Interviewer: The target is a flavodoxin-like domain-containing protein: MKTLVVFYSRSGNTKKIAEDISNKMKCDIEEIIDTKSRKGIIGWLRSGSDARARRLTEIQKVKYDPNKYDLIVIGTPVWAGLMAPAVRTYINQNKNNFKNVAFFCTCGNSPGDIKTFADMEDYIGITPLSKLSITTKELKTNYEDKIKSFIKGLK

The starting nanobody, numbered sequentially, is: QVQLVESGGGLVQAGGSLRLSCAASGSISSINIMGWYRQAPGKQRELVAVISNRGITDYADSVEGRSTISSDNAKNTVYLQLSSLKPEDTAVYYCNAVRVLSFRAGIIRSYWGQGTQVTVSS

Modelled complex:
Amino acid sequence: MKTLVVFYSRSGNTKKIAEDISNKMKCDIEEIIDTKSRKGIIGWLRSGSDARARRLTEIQKVKYDPNKYDLIVIGTPVWAGLMAPAVRTYINQNKNNFKNVAFFCTCGNSPGDIKTFADMEDYIGITPLSKLSITTKELKTNYEDKIKSFIKGLK
Amino acid sequence: QVQLVESGGGLVQAGGSLRLSCAASGSISSINIMGWYRQAPGKQRELVAVISNRGITDYADSVEGRSTISSDNAKNTVYLQLSSLKPEDTAVYYCNAVRVLSFRAGIIRSYWGQGTQVTVSS
Repeated sequence: MKTLVVFYSRSGNTKKIAEDISNKMKCDIEEIIDTKSRKGIIGWLRSGSDARARRLTEIQKVKYDPNKYDLIVIGTPVWAGLMAPAVRTYINQNKNNFKNVAFFCTCGNSPGDIKTFADMEDYIGITPLSKLSITTKELKTNYEDKIKSFIKGLK
Repeated sequence: QVQLVESGGGLVQAGGSLRLSCAASGSISSINIMGWYRQAPGKQRELVAVISNRGITDYADSVEGRSTISSDNAKNTVYLQLSSLKPEDTAVYYCNAVRVLSFRAGIIRSYWGQGTQVTVSS
């Protein structure tokens, strides 16, 4: 399947996983750029509030058209148990242009990944082929086997 | 059980200055972030400035360079100094205290003061 990995990352954690997936799959990758500042204490507070309210944001025009791909792999950090506003905005702008999807997320120690994946599936209206959750602890230790299992699930 | 009492609001001429105060009492030992929001008529409440329990500060773009947030731990009081005031700074200013239940999950508990009116005349 012709594949695009698309992701949003505030701190670089989700970016690291997105890059590892795209390198292993030898596929295209695109970062969603949120034009609203998410830096600092105020950025952190606004990010939590926006995610809880399921708000959209403004994102930069994307380079790749998802309509030209068989599989879109969508990555998000978990914010307040939900997807980041930038990811929600990307899905909203491309609602009718997805064929197959897969999801990944980066999260803390909280079990927010199940709720986030449910939010994404409900919003996009397509059952994902595979799901991957990487915790902050796993980022610091080892996540190779989880990525391999995720990629196997795409077949 | 956190009480926040604002003071220092009022009427001021454009280009003037005000110092807002927020005295905190009650179960305050677990408060991680204190700060100020404001709400102008017909607008949503917005963040102005915050200070963490470690003294780290952050400012909204709209007031950067024209405001200073500080704390007096002995008095459990947070101050917002506003300078070079403009008519668009007219709003009710609210003190806010945040207890963070989970930093990673973004789960918080907020406490609010009653607000103090700031009116900037042209």

Designer: All structures and binding effects here are computed predictions, not measurements.

Interviewer: The binder's S102, in CDR3, has no steady contact with the target. Does S102D leave predicted binding unchanged?

Designer: No, predicted binding goes up. D102 hydrogen-bonds to the target's S110, probably because the longer carboxylate reaches a partner that serine could not hold. This becomes the best design so far.

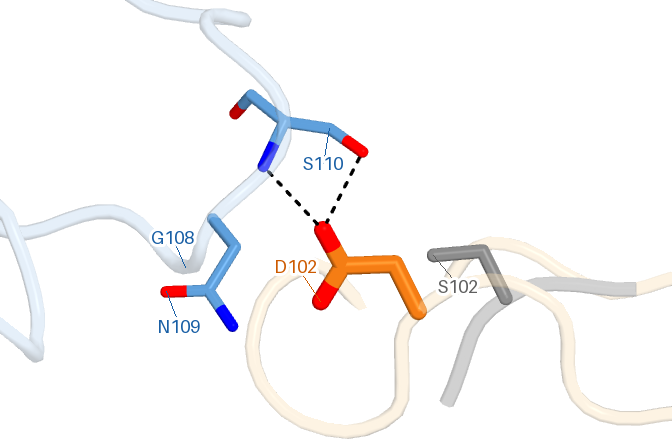
S102D is shown near the target's G108, N109 and S110, with the old side chain gray, the new one orange and target residues blue. Only one of the repeated predictions is pictured each time, with dashes for its possible hydrogen bonds; the description keeps to bonds found in a majority of the models.

Interviewer: D58 in CDR2 hydrogen-bonds to the backbone of the target's I41 and I42 and rests against I42. True or false: D58Y is predicted to bind less tightly than the best design so far.

Designer: True, much less tightly, and it has no reliable modelled pose. Aspartate suits exposed backbone amides, and a bulky tyrosine probably cannot reproduce those bonds. D58 stays.

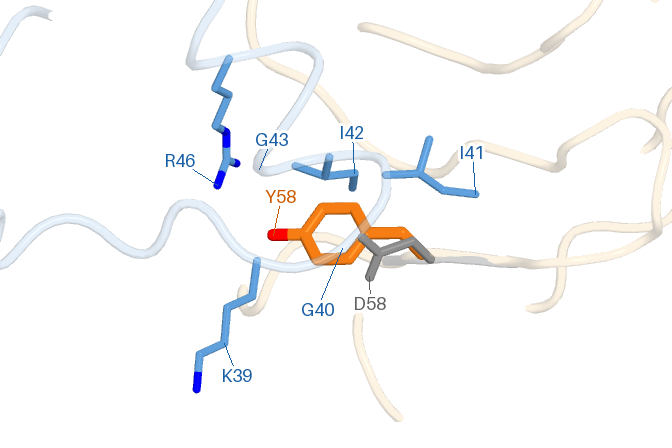
D58Y is overlaid on the earlier design's pose, beside target residues K39 to G43 and R46.

Interviewer: I33 in CDR1 touches the target's I41 and L45, and F103 in CDR3 lies against its W44. Hypothetically, would I33V+F103W make binding worse or better?

Designer: Worse, by prediction. V33 keeps I41 but loses L45, while W103 still meets W44 and bonds to it through its backbone. Lost hydrophobic contact could be responsible, but so could the larger ring. Neither mutation is kept.

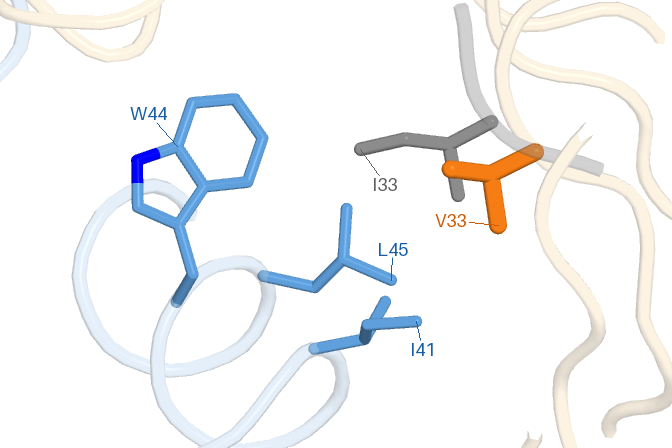
I33V is shown with the target's I41, W44 and L45.

Interviewer: Consider V50L in CDR2, where valine sits against the target's I41 and I42. Does it raise, lower or preserve predicted binding?

Designer: It lowers it sharply, leaving the pose uncertain. Leucine is also hydrophobic, but its length and different branching may not fit this space. Valine stays.

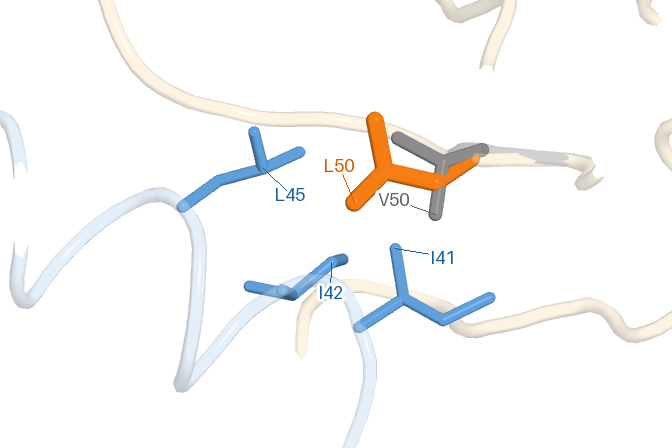
V50L is overlaid on the earlier design's pose, near the target's I41, I42 and L45.

Interviewer: G106 in CDR3 makes a backbone hydrogen bond to the target's R52. If the binder carried G106I, would binding get stronger?

Designer: Yes, the prediction is much stronger. I106 nestles among the target's W44, S47, G48 and W79, apparently filling a largely hydrophobic pocket that glycine left empty. D102 also gains a bond to the target's N109 backbone. The best design so far now carries S102D+G106I.

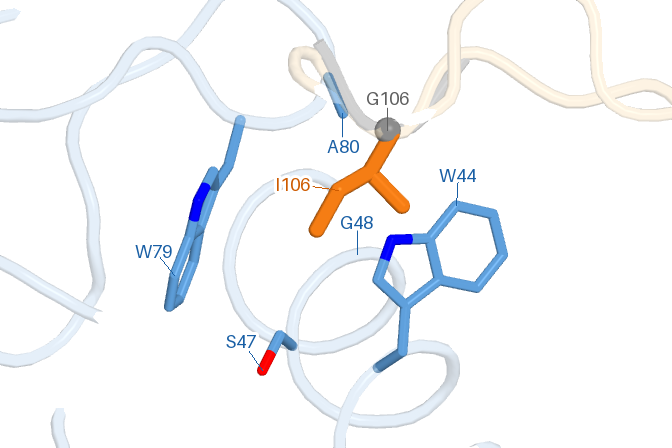
G106I is shown among the target's W44, S47, G48, W79 and A80.

Interviewer: With isoleucine touching those four residues, does I106V leave predicted binding unchanged?

Designer: No, it goes down. V106 keeps the target's W44, G48 and W79 and makes a backbone bond to R52, but misses S47. The binder's I33 also loses touch with W44. One carbon fewer seems to underfill the pocket, so isoleucine stays.

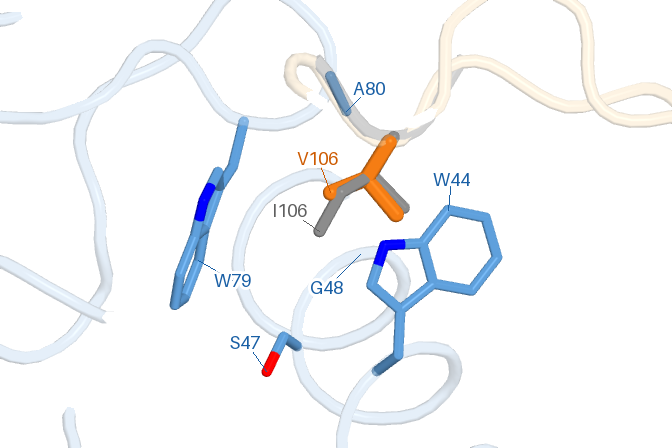
I106V is shown with the target's W44, S47, G48, W79 and A80.

Interviewer: V100 and F103 in CDR3 both lean on the target's W44, and F103's backbone bonds to it. True or false: V100L+F103R is expected to bind less tightly than the best design so far.

Designer: True. The same contacts persist, so they don't explain the predicted drop, and neither mutation can be singled out. Both are discarded.

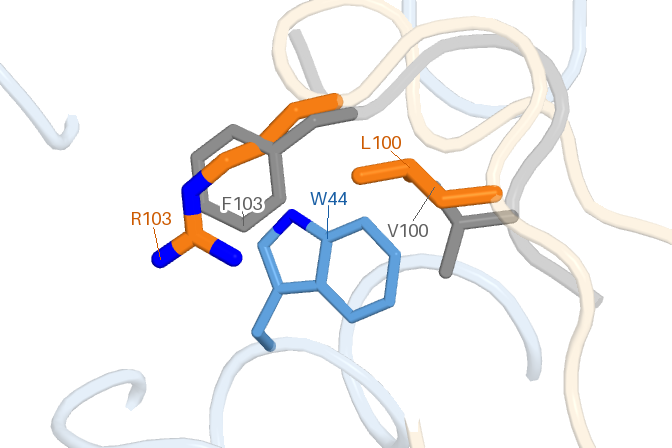
V100L+F103R is shown around the target's W44.

Interviewer: F103 has those same W44 contacts, and A105 in CDR3 bonds backbone to backbone with the target's A80. Hypothetically, would F103L+A105D make binding worse or better?

Designer: Better, in the model. L103 keeps both W44 interactions. D105 retains the A80 bond, touches the target's V78 and C107, and hydrogen-bonds to its G108 backbone. The binder's I106 gains a backbone bond to R52, while I33 loses W44 and D102 loses its backbone partners, N109 and S110.

Flavodoxin folds commonly cradle a flavin, and aspartate may suit the backbone amides in these loops. Still, the mutations arrive together, so neither earns sole credit. Both join the best design so far.

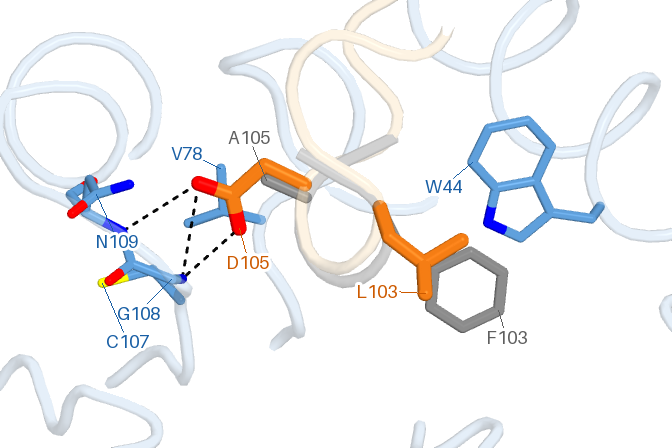
F103L+A105D is shown with the target's W44, V78, C107, G108 and N109.

Interviewer: Consider I108L in CDR3, where isoleucine touches the target's W44. Does it raise, lower or preserve predicted binding?

Designer: It roughly preserves it. Leucine touches W44 too, suggesting that this spot accepts either branching pattern. I108 stays.

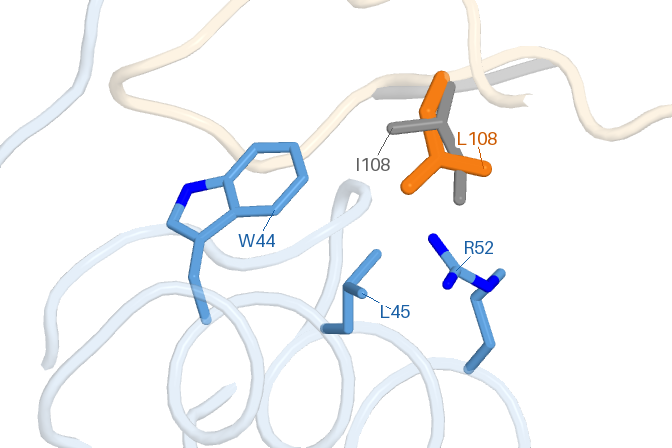
I108L is shown near the target's W44, L45 and R52.

Interviewer: R104 in CDR3 hydrogen-bonds to the target's S11 and lies against G108. If the binder carried R104W, would binding get stronger?

Designer: No, predicted binding stays about the same. W104 keeps G108, gives up the S11 bond and reaches the target's T136. The new contact may offset the lost bond, or that bond may matter little. Arginine stays.

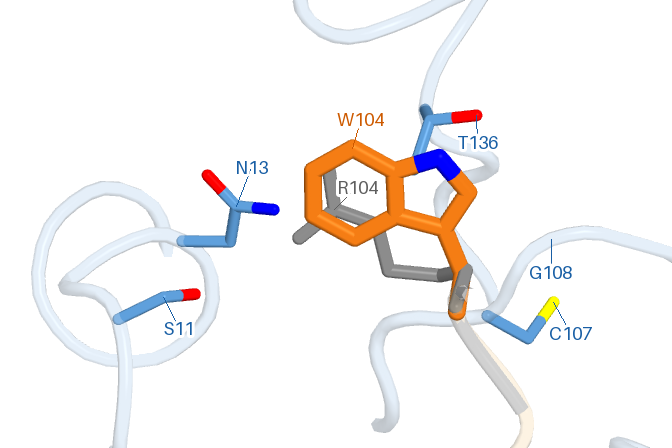
R104W is shown with the target's S11, N13, C107, G108 and T136.

Interviewer: Back to V100, against the target's W44. Does V100N leave predicted binding unchanged?

Designer: No, it falls steeply. N100 still touches W44; elsewhere, the binder's I33 regains W44 and V50 loses I42. A polar amide probably pays for shedding water beside the ring without gaining a hydrogen bond to the target. Valine stays.

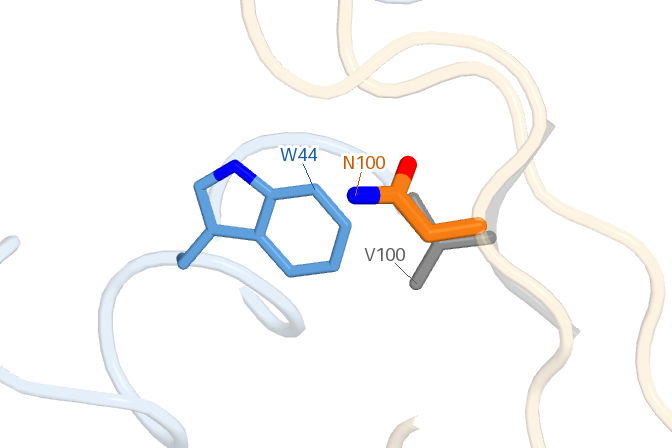
V100N is shown beside the target's W44.

Interviewer: I106 sits among the target's W44, S47, G48 and W79, its backbone bonded to R52. True or false: I106T is predicted to bind less tightly than the best design so far.

Designer: True, by a wide margin. T106 keeps the R52 bond and adds one to the target's A80 backbone, but of the four pocket residues it rests only on W44. The extra bond apparently cannot repay the lost hydrophobic fit. Threonine is dropped.

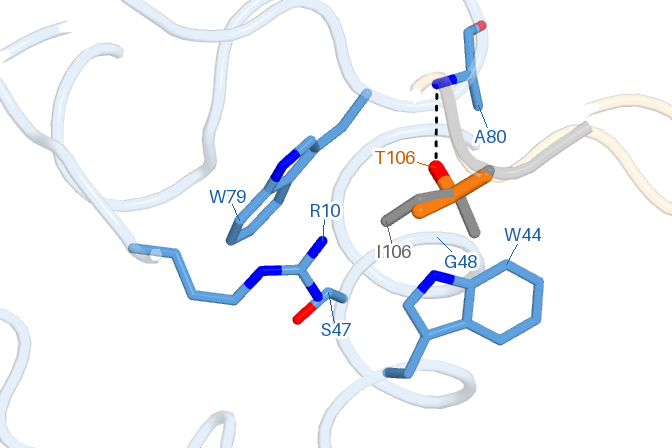
I106T is shown with the target's R10, W44, S47, G48, W79 and A80.

Interviewer: Starting from the same isoleucine contacts, would I106W hypothetically make binding worse or better?

Designer: Worse, as modelled. W106 keeps them all, adds the target's R10 and A80, and bonds to W44's backbone. But the binder's D105 loses V78 and C107 while gaining G108 contact, and R104 picks up T136. The large ring may push the neighboring loop residues out of place. Isoleucine stays.

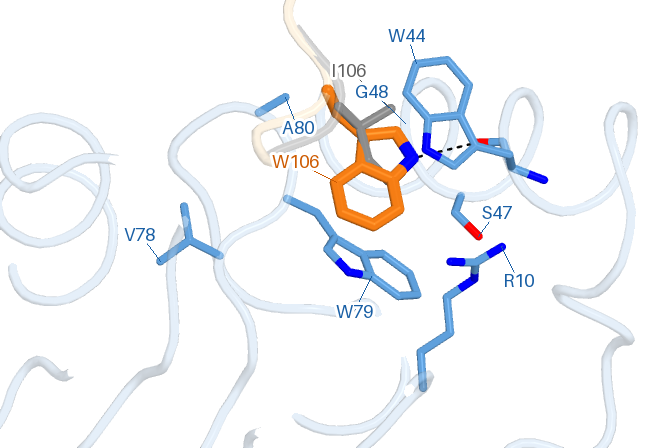
I106W is shown with the target's R10, W44, S47, G48, V78, W79 and A80.

Interviewer: Consider S52R in CDR2, where serine only grazes the target's I41. Does it raise, lower or preserve predicted binding?

Designer: It preserves it, more or less. The new arginine and the binder's D58 both come against I41, while I56 loses it. That looks like an even exchange, and serine stays.

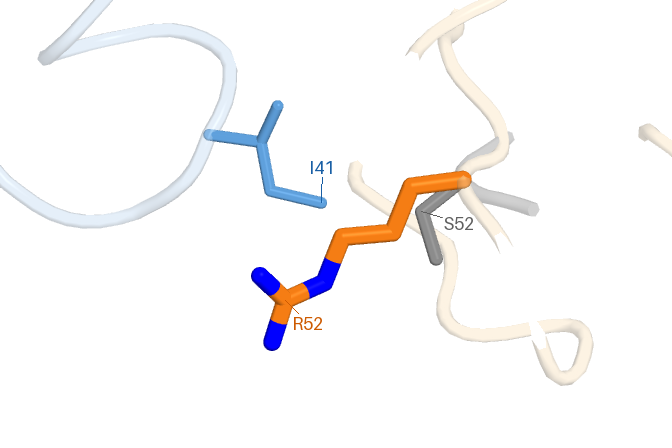
S52R is shown beside the target's I41.

Interviewer: I56 in CDR2 rests on the target's I41. If the binder carried I56F, would binding get stronger?

Designer: No, expected binding is about the same. F56 hardly reaches I41, which suggests this contact contributes little. I56 stays.

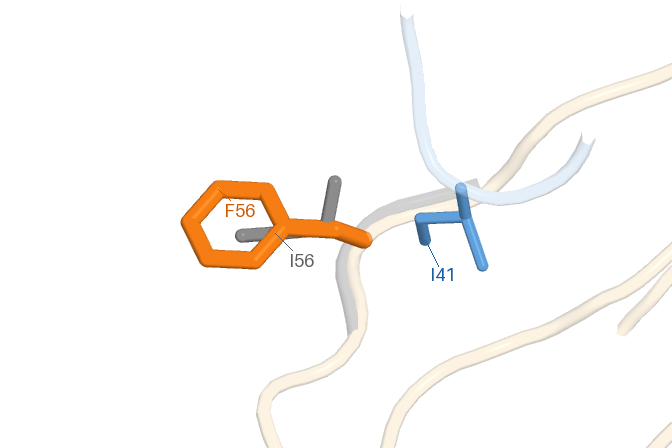
I56F is shown near the target's I41.

Interviewer: Y59 in CDR2 just brushes the target's I42. Does Y59K leave predicted binding unchanged?

Designer: Yes, essentially. Lysine is equally remote, probably too peripheral to matter, although the binder's V50 loses its I42 contact. Tyrosine stays.

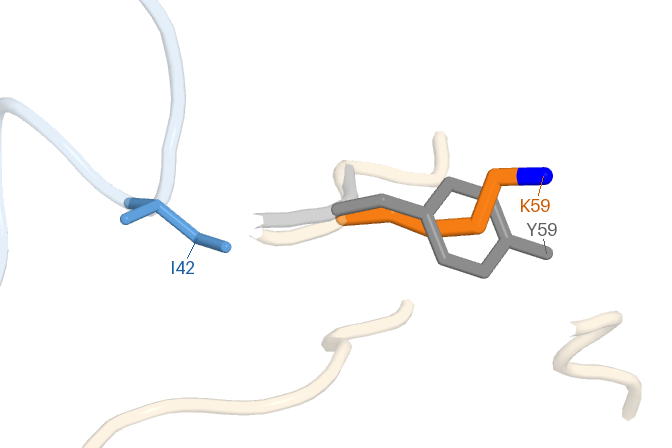
Y59K is shown near the target's I42.

Interviewer: R104 bonds to the target's S11 and touches G108. True or false: R104K is predicted to bind less tightly than the best design so far.

Designer: False; predicted binding is roughly equal. Lysine keeps G108 but loses the S11 bond. Together with the tryptophan result, this suggests the bond is dispensable. Arginine stays.

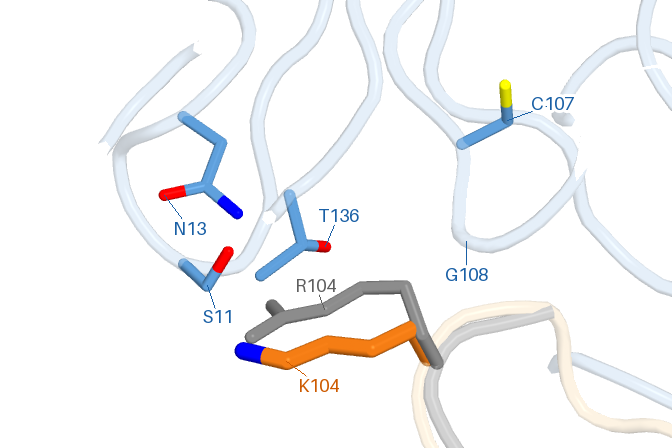
R104K is shown with the target's S11, N13, C107, G108 and T136.

Interviewer: Which candidate is best overall?

Designer: The one carrying S102D+F103L+A105D+G106I, which has a confident modelled interface and is predicted to bind far better than the start.

Its sequence is: QVQLVESGGGLVQAGGSLRLSCAASGSISSINIMGWYRQAPGKQRELVAVISNRGITDYADSVEGRSTISSDNAKNTVYLQLSSLKPEDTAVYYCNAVRVLDLRDIIIRSYWGQGTQVTVSS

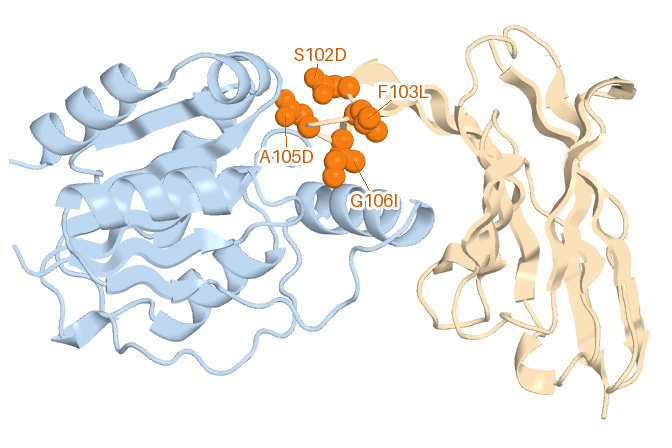
The final complex shows the target in pale blue, the binder in pale orange and the mutated side chains as orange spheres.

Interviewer: What does this target want from a binder?

Designer: The predictions favor hydrophobic side chains of well-matched size, supported by hydrogen bonds to the target's backbone. Binder position 106 prefers isoleucine in the pocket between the target's W44 and W79: glycine and valine seem too small, threonine too polar and tryptophan too large. The binder's V100, L103 and I108 cover W44, while I33, framework L47 and V50 meet the patch formed by I41, I42 and L45.

Aspartate is favored at binder position 58, facing the I41 and I42 backbone, and at 102, though its early bonds do not persist. It also appears to suit 105, tested only alongside L103. Positions 52, 56, 59, 104 and 108 tolerate the replacements tried. The predictions argue against tyrosine at 58, leucine at 50, a polar amide at 100, and trading a close hydrophobic fit for an extra hydrogen bond.